Engineer: The target is a DUF4347 domain-containing protein from Blastopirellula, and the binder is a 75-residue minibinder. The sequence used for the target, possibly one domain of the protein, is MSYGQMILLTAADPWDLERLEAHLCADCEAEPEIGMLISSSPEGARFLELQWEDWAIAVVYESGDIVRQESAEIAQSFAEFREDQERIANCSQRIIVMASDDPEMEHFHDFALLIESLEKLPGAVLFDPENETFS
The starting binder sequence is MPPDPREIKRLALFARYLYQDFRKYVRNGDDPEKAASLRERLVEALAYLEEYRDDPVFSPDEKRAFEEMLAFVRR

Backbone model:
Amino acid sequence: MSYGQMILLTAADPWDLERLEAHLCADCEAEPEIGMLISSSPEGARFLELQWEDWAIAVVYESGDIVRQESAEIAQSFAEFREDQERIANCSQRIIVMASDDPEMEHFHDFALLIESLEKLPGAVLFDPENETFS
Amino acid sequence: MPPDPREIKRLALFARYLYQDFRKYVRNGDDPEKAASLRERLVEALAYLEEYRDDPVFSPDEKRAFEEMLAFVRR
């Protein structure tokens, strides 16, 4: 059981990992047992990590032309009848939430609390790429 | 007394992850006990959510996803 979520940030206001960390520190009700900090992958990509003893969530911020191109494809394929299709199509910044495996769903509540906090970001549109479903 | 909208949304999200895994185990066919366990949990979640299928807390996309899950489980 792997949880994942894309959050398209359709408002113009720019974000970054430091700003996301500050928002989650102030708003997120999930309480990681070890903590929350900005880390780097072995390839050097930066992400925000929420760490429990046996489980973790990575929060990745992405922006730029590749994000806009993929947002346009998502809008064309899955937002055809949504009122906000054009706003989605023009989105150039997003958050990717990826969690480590949770086969007994022991951490689902922690994941849900994080998503609820990210949902409050201005212009947030939640999209599940695996199920191809908006929320 | 209406239920907390946050709890309803969380259960809907929970059901979607159960559904996702259930479909994978059904497709693979290599762990029928896990598939049966996932189905049982999914059916329980959907039964609770059915009372709220037209609740305004759900977006049109979420309602469509709920109907898809119901159809899959019933077939």
What does the site look like?

Analyst: A caution first: every structure and every ranking here is computed, not measured, and may be wrong. The modelled site has two characters. One side is greasy, with target Met1, Tyr3, Met105, Phe108 and Phe111. The other is polar, with target Asp128, Glu130, Asn131, Thr133 and Ser135. The binder's first helix spans both: its Leu13, Phe14, Tyr17 and Leu18 meet the greasy side, while its Arg16, Gln20, Arg23 and Lys24 face the polar one. Binder Arg6 and Arg10 pair with target Glu116. Helix 2 adds Lys34 against target Glu104, and helix 3 adds Asp61 and Glu62 near target Arg82, Phe134 and Ser135.

Engineer: The first mutant carries K9I + S59Q. What do the two binder residues do in the parent?

Analyst: Lys9, on helix 1, has no steady partner, and Ser59, in the loop before helix 3, only grazes target Ser135. The mutant comes out far behind in the prediction, so the parent stays. The model no longer places the binder reliably, and the parent's contacts don't explain so large a drop.

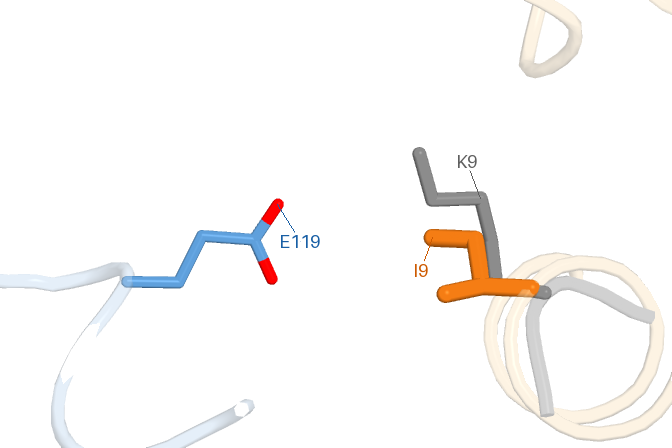
K9I, with the old side chain in gray and the new one in orange, laid onto the earlier design's pose beside target Glu119 in blue. The close-ups each come from a single predicted structure, whose polar contacts are dashed; the discussion ignores those that don't recur across predictions.

Engineer: Next is R16L + R23N, both on helix 1. In the parent, binder Arg16 hydrogen-bonds to target Ser135 and Arg23 to target Asn131. How does the mutant fare?

Analyst: Computed binding goes down by a large margin, and the parent is kept. No dependable placement remains from which to read new contacts. Both substitutions remove a positive charge from the polar side of the site, and leucine cannot hydrogen-bond through its side chain, which may be part of the reason.

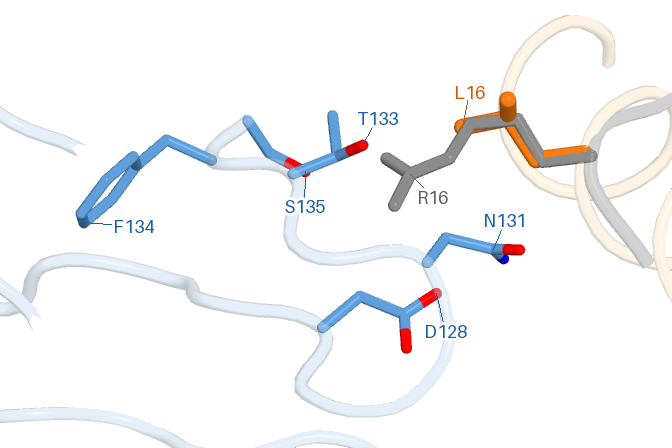
R16L laid onto the earlier design's pose, with target Asp128, Asn131, Thr133, Phe134 and Ser135.

Engineer: Now a single substitution on helix 3, E62V. Binder Glu62 rests against target Ser135 in the parent.

Analyst: This mutant comes out far ahead in the prediction and becomes the new parent. Val62 still rests against target Ser135, so the contact at the site of the change is much the same. Elsewhere, binder Lys9 gains a salt bridge with target Glu119. That may help, but the contacts don't fully account for so large a gain.

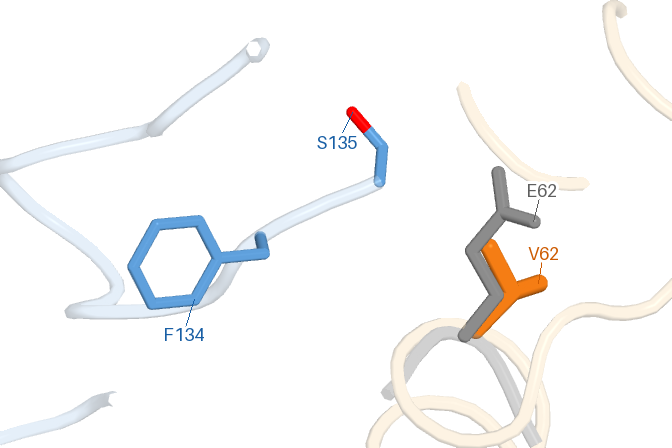
E62V beside target Phe134 and Ser135.

Engineer: F14A + F58L comes next. Binder Phe14, on helix 1, touches target Met105 and Phe108. Phe58, in the loop before helix 3, has no steady target contact.

Analyst: The mutant is expected to enhance affinity, and it takes over as the parent. Ala14 keeps Phe108 but gives up Met105, while binder Tyr17 now also reaches target Met1. Perhaps a smaller residue at 14 suits this crowded greasy patch better, though the pair doesn't show which substitution matters.

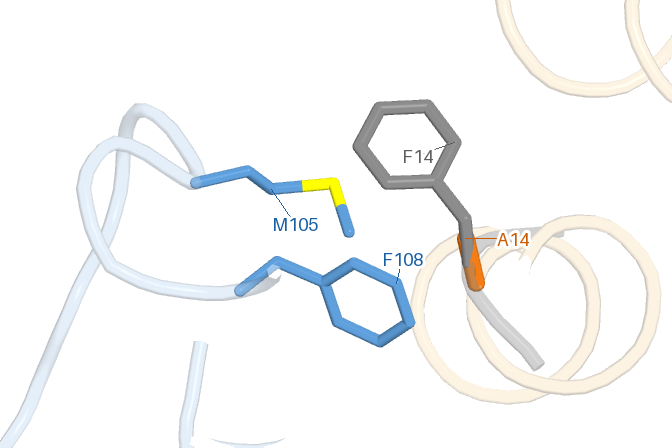
F14A beside target Met105 and Phe108.

Engineer: What about R6V + D21V, again on helix 1? Binder Arg6 forms a salt bridge with target Glu116, and Asp21 lies against target Met1.

Analyst: It falls far behind in the prediction, so the parent carries on. The binder's placement becomes unreliable. Valine is uncharged and cannot replace Arg6 as a partner for target Glu116, a plausible contribution to the loss. The separate effect of D21V is unknown.

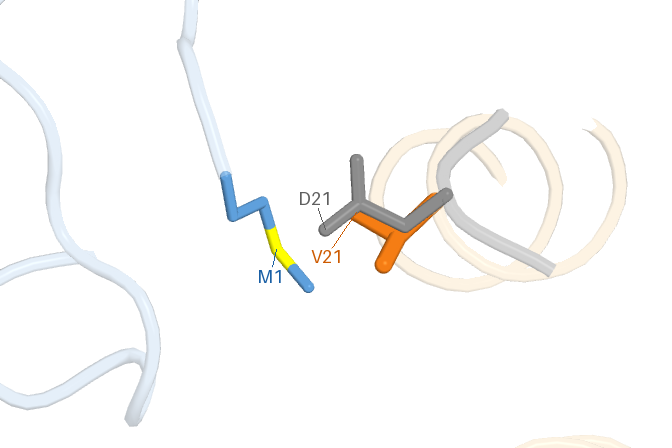
D21V laid onto the earlier design's pose, with target Met1.

Engineer: Consider Y17D + S59P. Binder Tyr17 sits mid-helix 1, touching target Met1, Tyr3, Phe108 and Phe111 and hydrogen-bonding to the backbone of target Gly4. Ser59 still only brushes target Ser135.

Analyst: Computed binding drops sharply, and the parent is unchanged. The model gives no trustworthy pose. Aspartate is small and charged, so it is likely a poor stand-in for an aromatic ring among greasy residues, although the proline may also do harm.

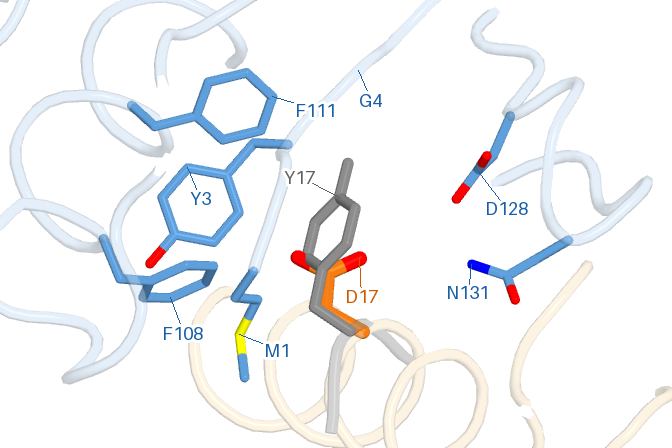
Y17D laid onto the earlier design's pose, with target Met1, Tyr3, Gly4, Phe108, Phe111, Asp128 and Asn131.

Engineer: The next mutant, V62E + A65Q, puts glutamate back at position 62. In the parent, Val62 touches target Ser135, and Ala65, further along helix 3, is only marginally in contact with target Thr133.

Analyst: It comes out ahead in the prediction and is the parent from here on. Glu62 hydrogen-bonds to target Ser135, and Gln65 does the same with target Thr133. Binder Arg16 now forms a salt bridge with target Asp128, Leu13 reaches target Phe111, and Ser59 hydrogen-bonds to the backbone of target Phe134. Two salt bridges disappear: binder Lys9 with target Glu119, and binder Asp61 with target Arg82. Polar side chains probably suit this polar edge, but the gain belongs to the pair.

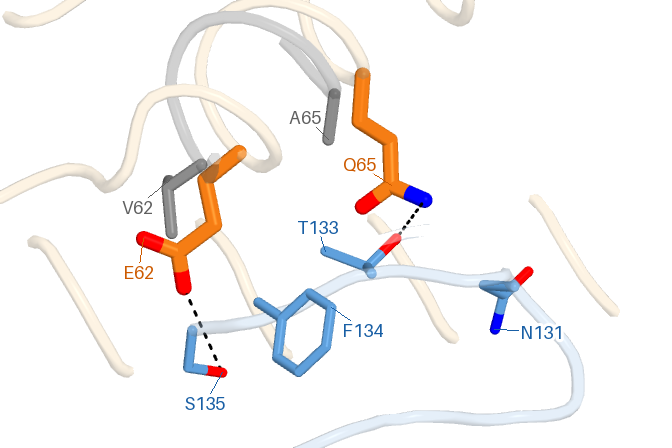
V62E and A65Q beside target Asn131, Thr133, Phe134 and Ser135.

Engineer: Back to position 17, this time with Y17L alone. Tyr17's contacts are still target Met1, Tyr3, Phe108 and Phe111, plus the hydrogen bond to the backbone of Gly4.

Analyst: The mutant is expected to reduce affinity greatly, so the parent holds. With nothing else changed, the loss belongs to this substitution. No reliable pose survives. Leucine is greasy but has neither the aromatic ring nor the hydroxyl, so greasiness alone seems not to be enough here.

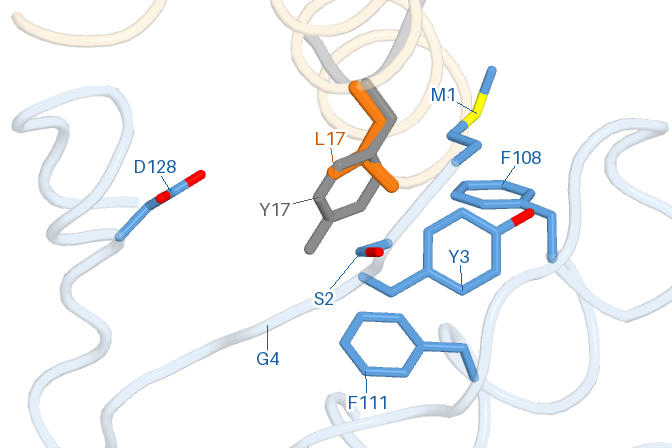
Y17L laid onto the earlier design's pose, with target Met1, Ser2, Tyr3, Gly4, Phe108, Phe111 and Asp128.

Engineer: Then R16Q + D21E. Binder Arg16 now bridges to target Asp128 and touches Asn131 and Thr133, and Asp21 contacts target Met1.

Analyst: Far behind in the prediction; the parent stays. Glu21 keeps Met1, but Gln16 has only faint contact with Asn131 and Thr133. The binder also loses hydrogen bonds from Gln20 to the backbone of target Ser2 and from Arg23 to target Asn131. Neutral glutamine cannot form the salt bridge with Asp128, a likely part of the cost, though D21E may add to it.

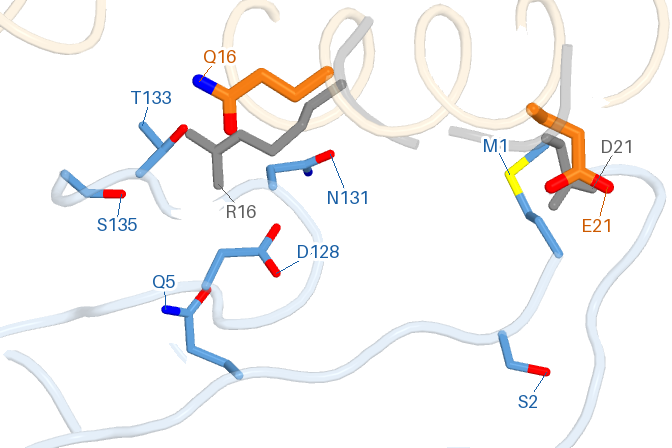
R16Q and D21E with target Met1, Ser2, Gln5, Asp128, Asn131, Thr133 and Ser135.

Engineer: And D21W by itself, where binder Asp21 lies against target Met1?

Analyst: Computed binding goes down a long way, and the parent remains. The pose is no longer dependable. This substitution is alone, so the drop is its own. Tryptophan is much larger than aspartate and uncharged, and its bulk may not be accommodated.

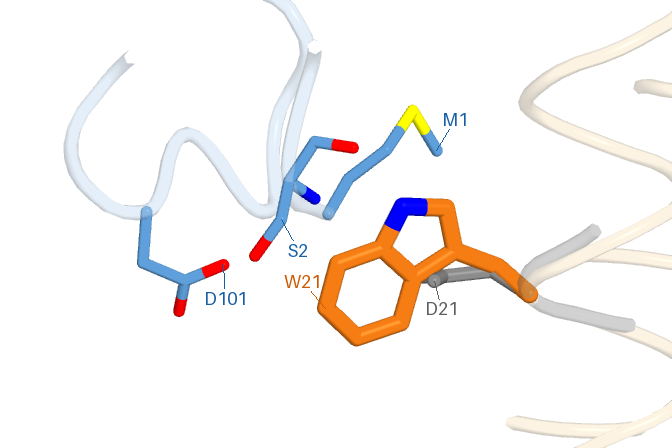
D21W laid onto the earlier design's pose, with target Met1, Ser2 and Asp101.

Engineer: The same position appears in D21H + S59A. Asp21 touches target Met1, while loop residue Ser59 hydrogen-bonds to the backbone of target Phe134 and touches Ser135.

Analyst: This mutant comes out behind, though not drastically, and the parent is kept. His21 still meets Met1, and Ala59 still meets Ser135. Alanine has no hydroxyl, so the bond to Phe134 goes. Binder Gln20 and Glu62 also lose their hydrogen bonds to the Ser2 backbone and to Ser135. Those losses fit the result, but the two substitutions can't be separated.

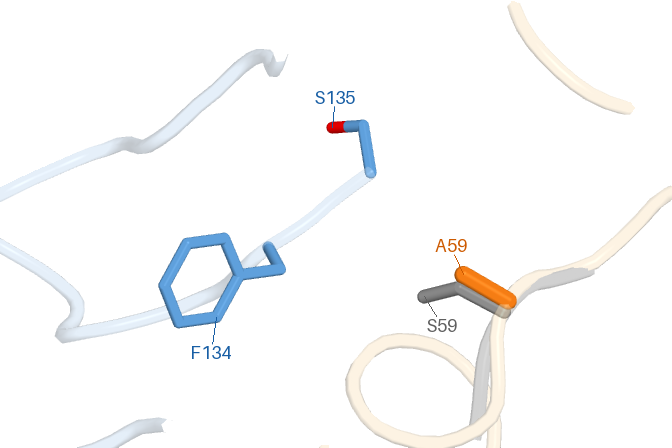
S59A beside target Phe134 and Ser135.

Engineer: N28S + D30E lies at the end of helix 1 and in the loop after it. Neither binder residue has a steady target contact.

Analyst: The mutant comes out about level with the parent, which therefore stays. Ser28 and Glu30 make no steady contact either. Both are modest changes away from the interface, which probably explains the small effect.

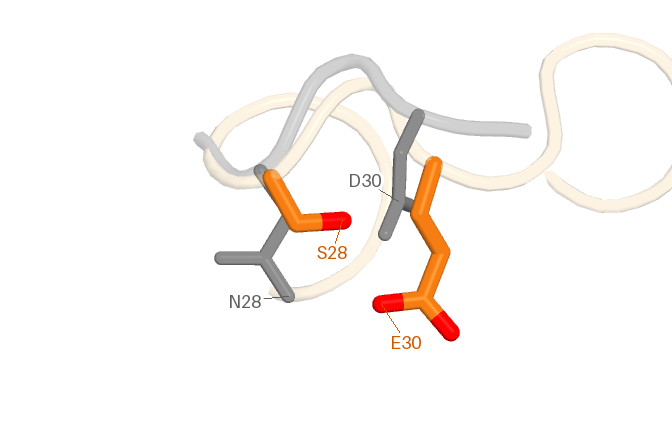
N28S and D30E, with no target residue close enough to be drawn.

Engineer: N28S returns, now as Q20V + N28S. Binder Gln20, on helix 1, hydrogen-bonds to the backbone of target Ser2 and to Asn131, and also touches Glu130.

Analyst: It is expected to reduce affinity by a large amount, and the parent is retained. Val20 keeps only Glu130, and binder Glu62 loses its hydrogen bond to target Ser135. Valine's side chain cannot hydrogen-bond. Since N28S made little difference alongside D30E, suspicion falls on Q20V, though it is not tested alone.

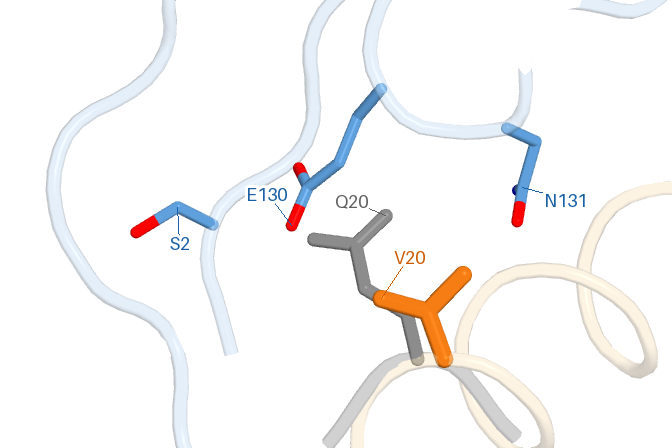
Q20V beside target Ser2, Glu130 and Asn131.

Engineer: How about L13M + R16I? Binder Leu13 touches target Phe108 and Phe111, while Arg16 holds its bridge to Asp128 and its contacts with Asn131 and Thr133.

Analyst: Computed binding goes down, and the parent stands. Met13 keeps both phenylalanines and adds target Ala112. Ile16 makes only weak contact with Asp128 and Asn131, and hydrogen bonds from binder Gln20, Arg23 and Glu62 vanish. Uncharged isoleucine cannot pair with Asp128, so position 16 is the likelier weak point, but that is an inference.

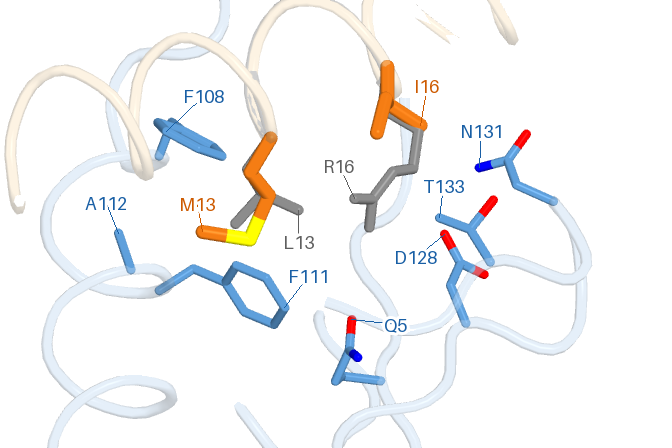
L13M and R16I with target Gln5, Phe108, Phe111, Ala112, Asp128, Asn131 and Thr133.

Engineer: Position 13 changes again in L13R + R41Q. Leu13 contacts target Phe108 and Phe111, and binder Arg41, on helix 2, contacts target Met105.

Analyst: Behind in the prediction, so there is no new parent. Arg13 holds Phe108 and touches target Ile115 but loses Phe111, and Gln41 has no steady contact. The hydrogen bonds of Gln20 to the Ser2 backbone and of Glu62 to Ser135 are lost too. A charged side chain is probably less at home among greasy residues than leucine, though R41Q may share the blame.

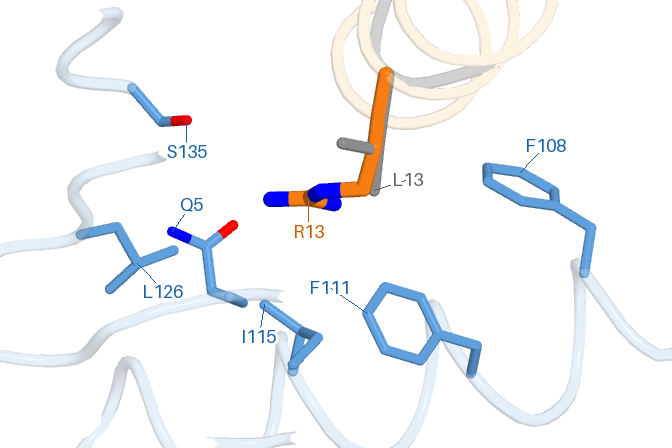
L13R with target Gln5, Phe108, Phe111, Ile115, Leu126 and Ser135.

Engineer: Y17W + E62Q keeps an aromatic at 17. Tyr17 has its greasy contacts and the hydrogen bond to the backbone of Gly4; Glu62 hydrogen-bonds to target Ser135.

Analyst: The mutant lands far behind, and the parent is unchanged. Trp17 touches target Ser2, Tyr3 and Gly4 but no longer Met1, Phe108 or Phe111. Gln62 has no steady contact, and hydrogen bonds from binder Gln20, Arg23 and Ser59 are lost. Tryptophan's larger ring system may not fit where tyrosine does, but E62Q clouds the reading.

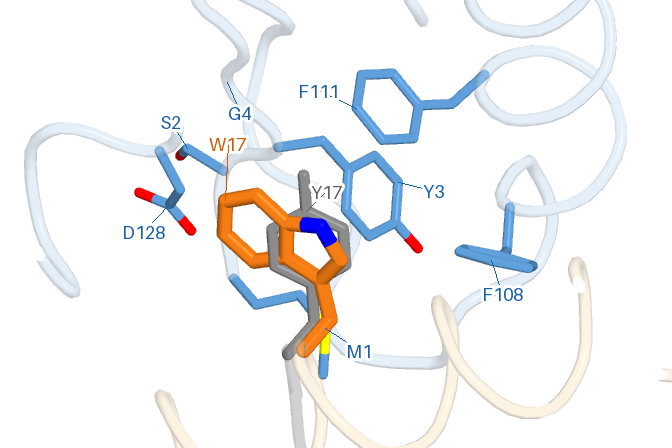
Y17W with target Met1, Ser2, Tyr3, Gly4, Phe108, Phe111 and Asp128.

Engineer: Next, A14G + R16Q. Binder Ala14 touches target Phe108, and Arg16 has its bridge to Asp128.

Analyst: It comes out behind, and the parent keeps its place. Gly14 has only a slight hold on Met105 and Phe108, and Gln16 only grazes Asp128, Asn131 and Thr133. Glycine offers no side chain to the greasy patch and glutamine no charge to Asp128. Either loss could matter.

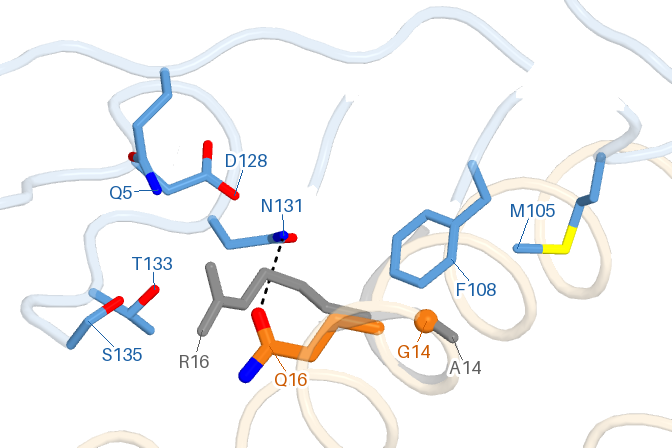
A14G and R16Q with target Gln5, Met105, Phe108, Asp128, Asn131, Thr133 and Ser135.

Engineer: D21S is a small, single substitution, replacing the aspartate that contacts target Met1.

Analyst: Even so, computed binding falls steeply, and the parent stays. Ser21 hardly reaches Met1. Binder Gln20 trades its bond to the Ser2 backbone for one to Glu130, and Arg23 loses Asn131. Serine lacks aspartate's charge, which may matter, but the contacts at 21 alone don't explain so large a loss.

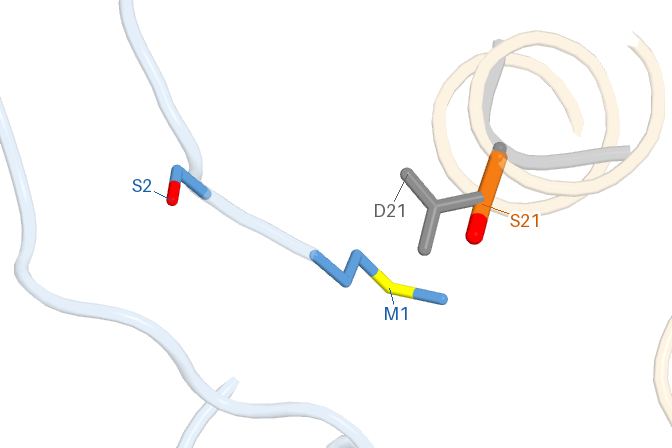
D21S beside target Met1 and Ser2.

Engineer: Finally, R16K + Q20E. Arg16 bridges to target Asp128, and Gln20 bonds to the Ser2 backbone and Asn131 while touching Glu130.

Analyst: The prediction puts this mutant far behind, so the parent is not replaced. No reliable pose is left. Lys16 keeps the positive charge, but Glu20 brings a negative one close to target Glu130, where repulsion is likely. The pair leaves the role of R16K open.

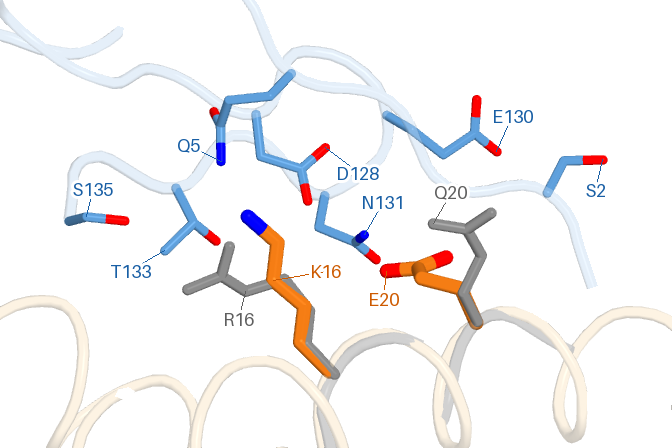
R16K and Q20E laid onto the earlier design's pose, with target Ser2, Gln5, Asp128, Glu130, Asn131, Thr133 and Ser135.

Engineer: So which design is the overall best?

Analyst: The V62E + A65Q mutant, which is predicted to be far ahead of the starting design. It differs from the start by F14A, F58L and A65Q, since position 62 is glutamate again. Its sequence is MPPDPREIKRLALAARYLYQDFRKYVRNGDDPEKAASLRERLVEALAYLEEYRDDPVLSPDEKRQFEEMLAFVRR

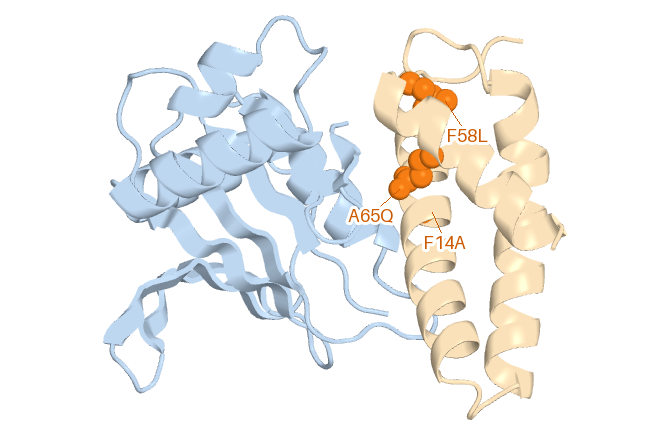
The whole final complex, with the target in pale blue, the binder in pale orange and the side chains that differ from the start as orange spheres.

Engineer: What does this target want from a binder?

Analyst: The predictions favor a first helix that is greasy on one side and polar on the other. Tyr17 is its clearest anchor: leucine alone fails badly, and aspartate and tryptophan do too in pairs. The position seems to need an aromatic ring of tyrosine's size with its hydroxyl. Beside it, the predictions favor a greasy residue at 13 and a small one at 14, where alanine serves better than phenylalanine or glycine, though all of that evidence comes from paired substitutions.

Engineer: And on the polar side?

Analyst: Keep Asp21. Tryptophan and serine each cost a lot alone, and valine, glutamate and histidine also lose in pairs, even where contact with target Met1 survives. Arginine is favored at 16, facing target Asp128; leucine, isoleucine, glutamine and lysine all come out behind, always with a partner change. Gln20 looks best left as a neutral residue that can hydrogen-bond, since valine and glutamate both accompany large losses.

Engineer: Does helix 3 follow the same logic?

Analyst: Partly. Polar residues at 59, 62 and 65 can meet target Phe134's backbone, Ser135 and Thr133. Position 62 depends on its surroundings, though: valine helps in the starting design, yet glutamate returns with Gln65 in the best one. Positions 28 and 30 appear tolerant. What to avoid is charge in the greasy patch, loss of the positive charge facing Asp128, added negative charge near Glu130, and bulk at 21. These remain expectations until binding is measured.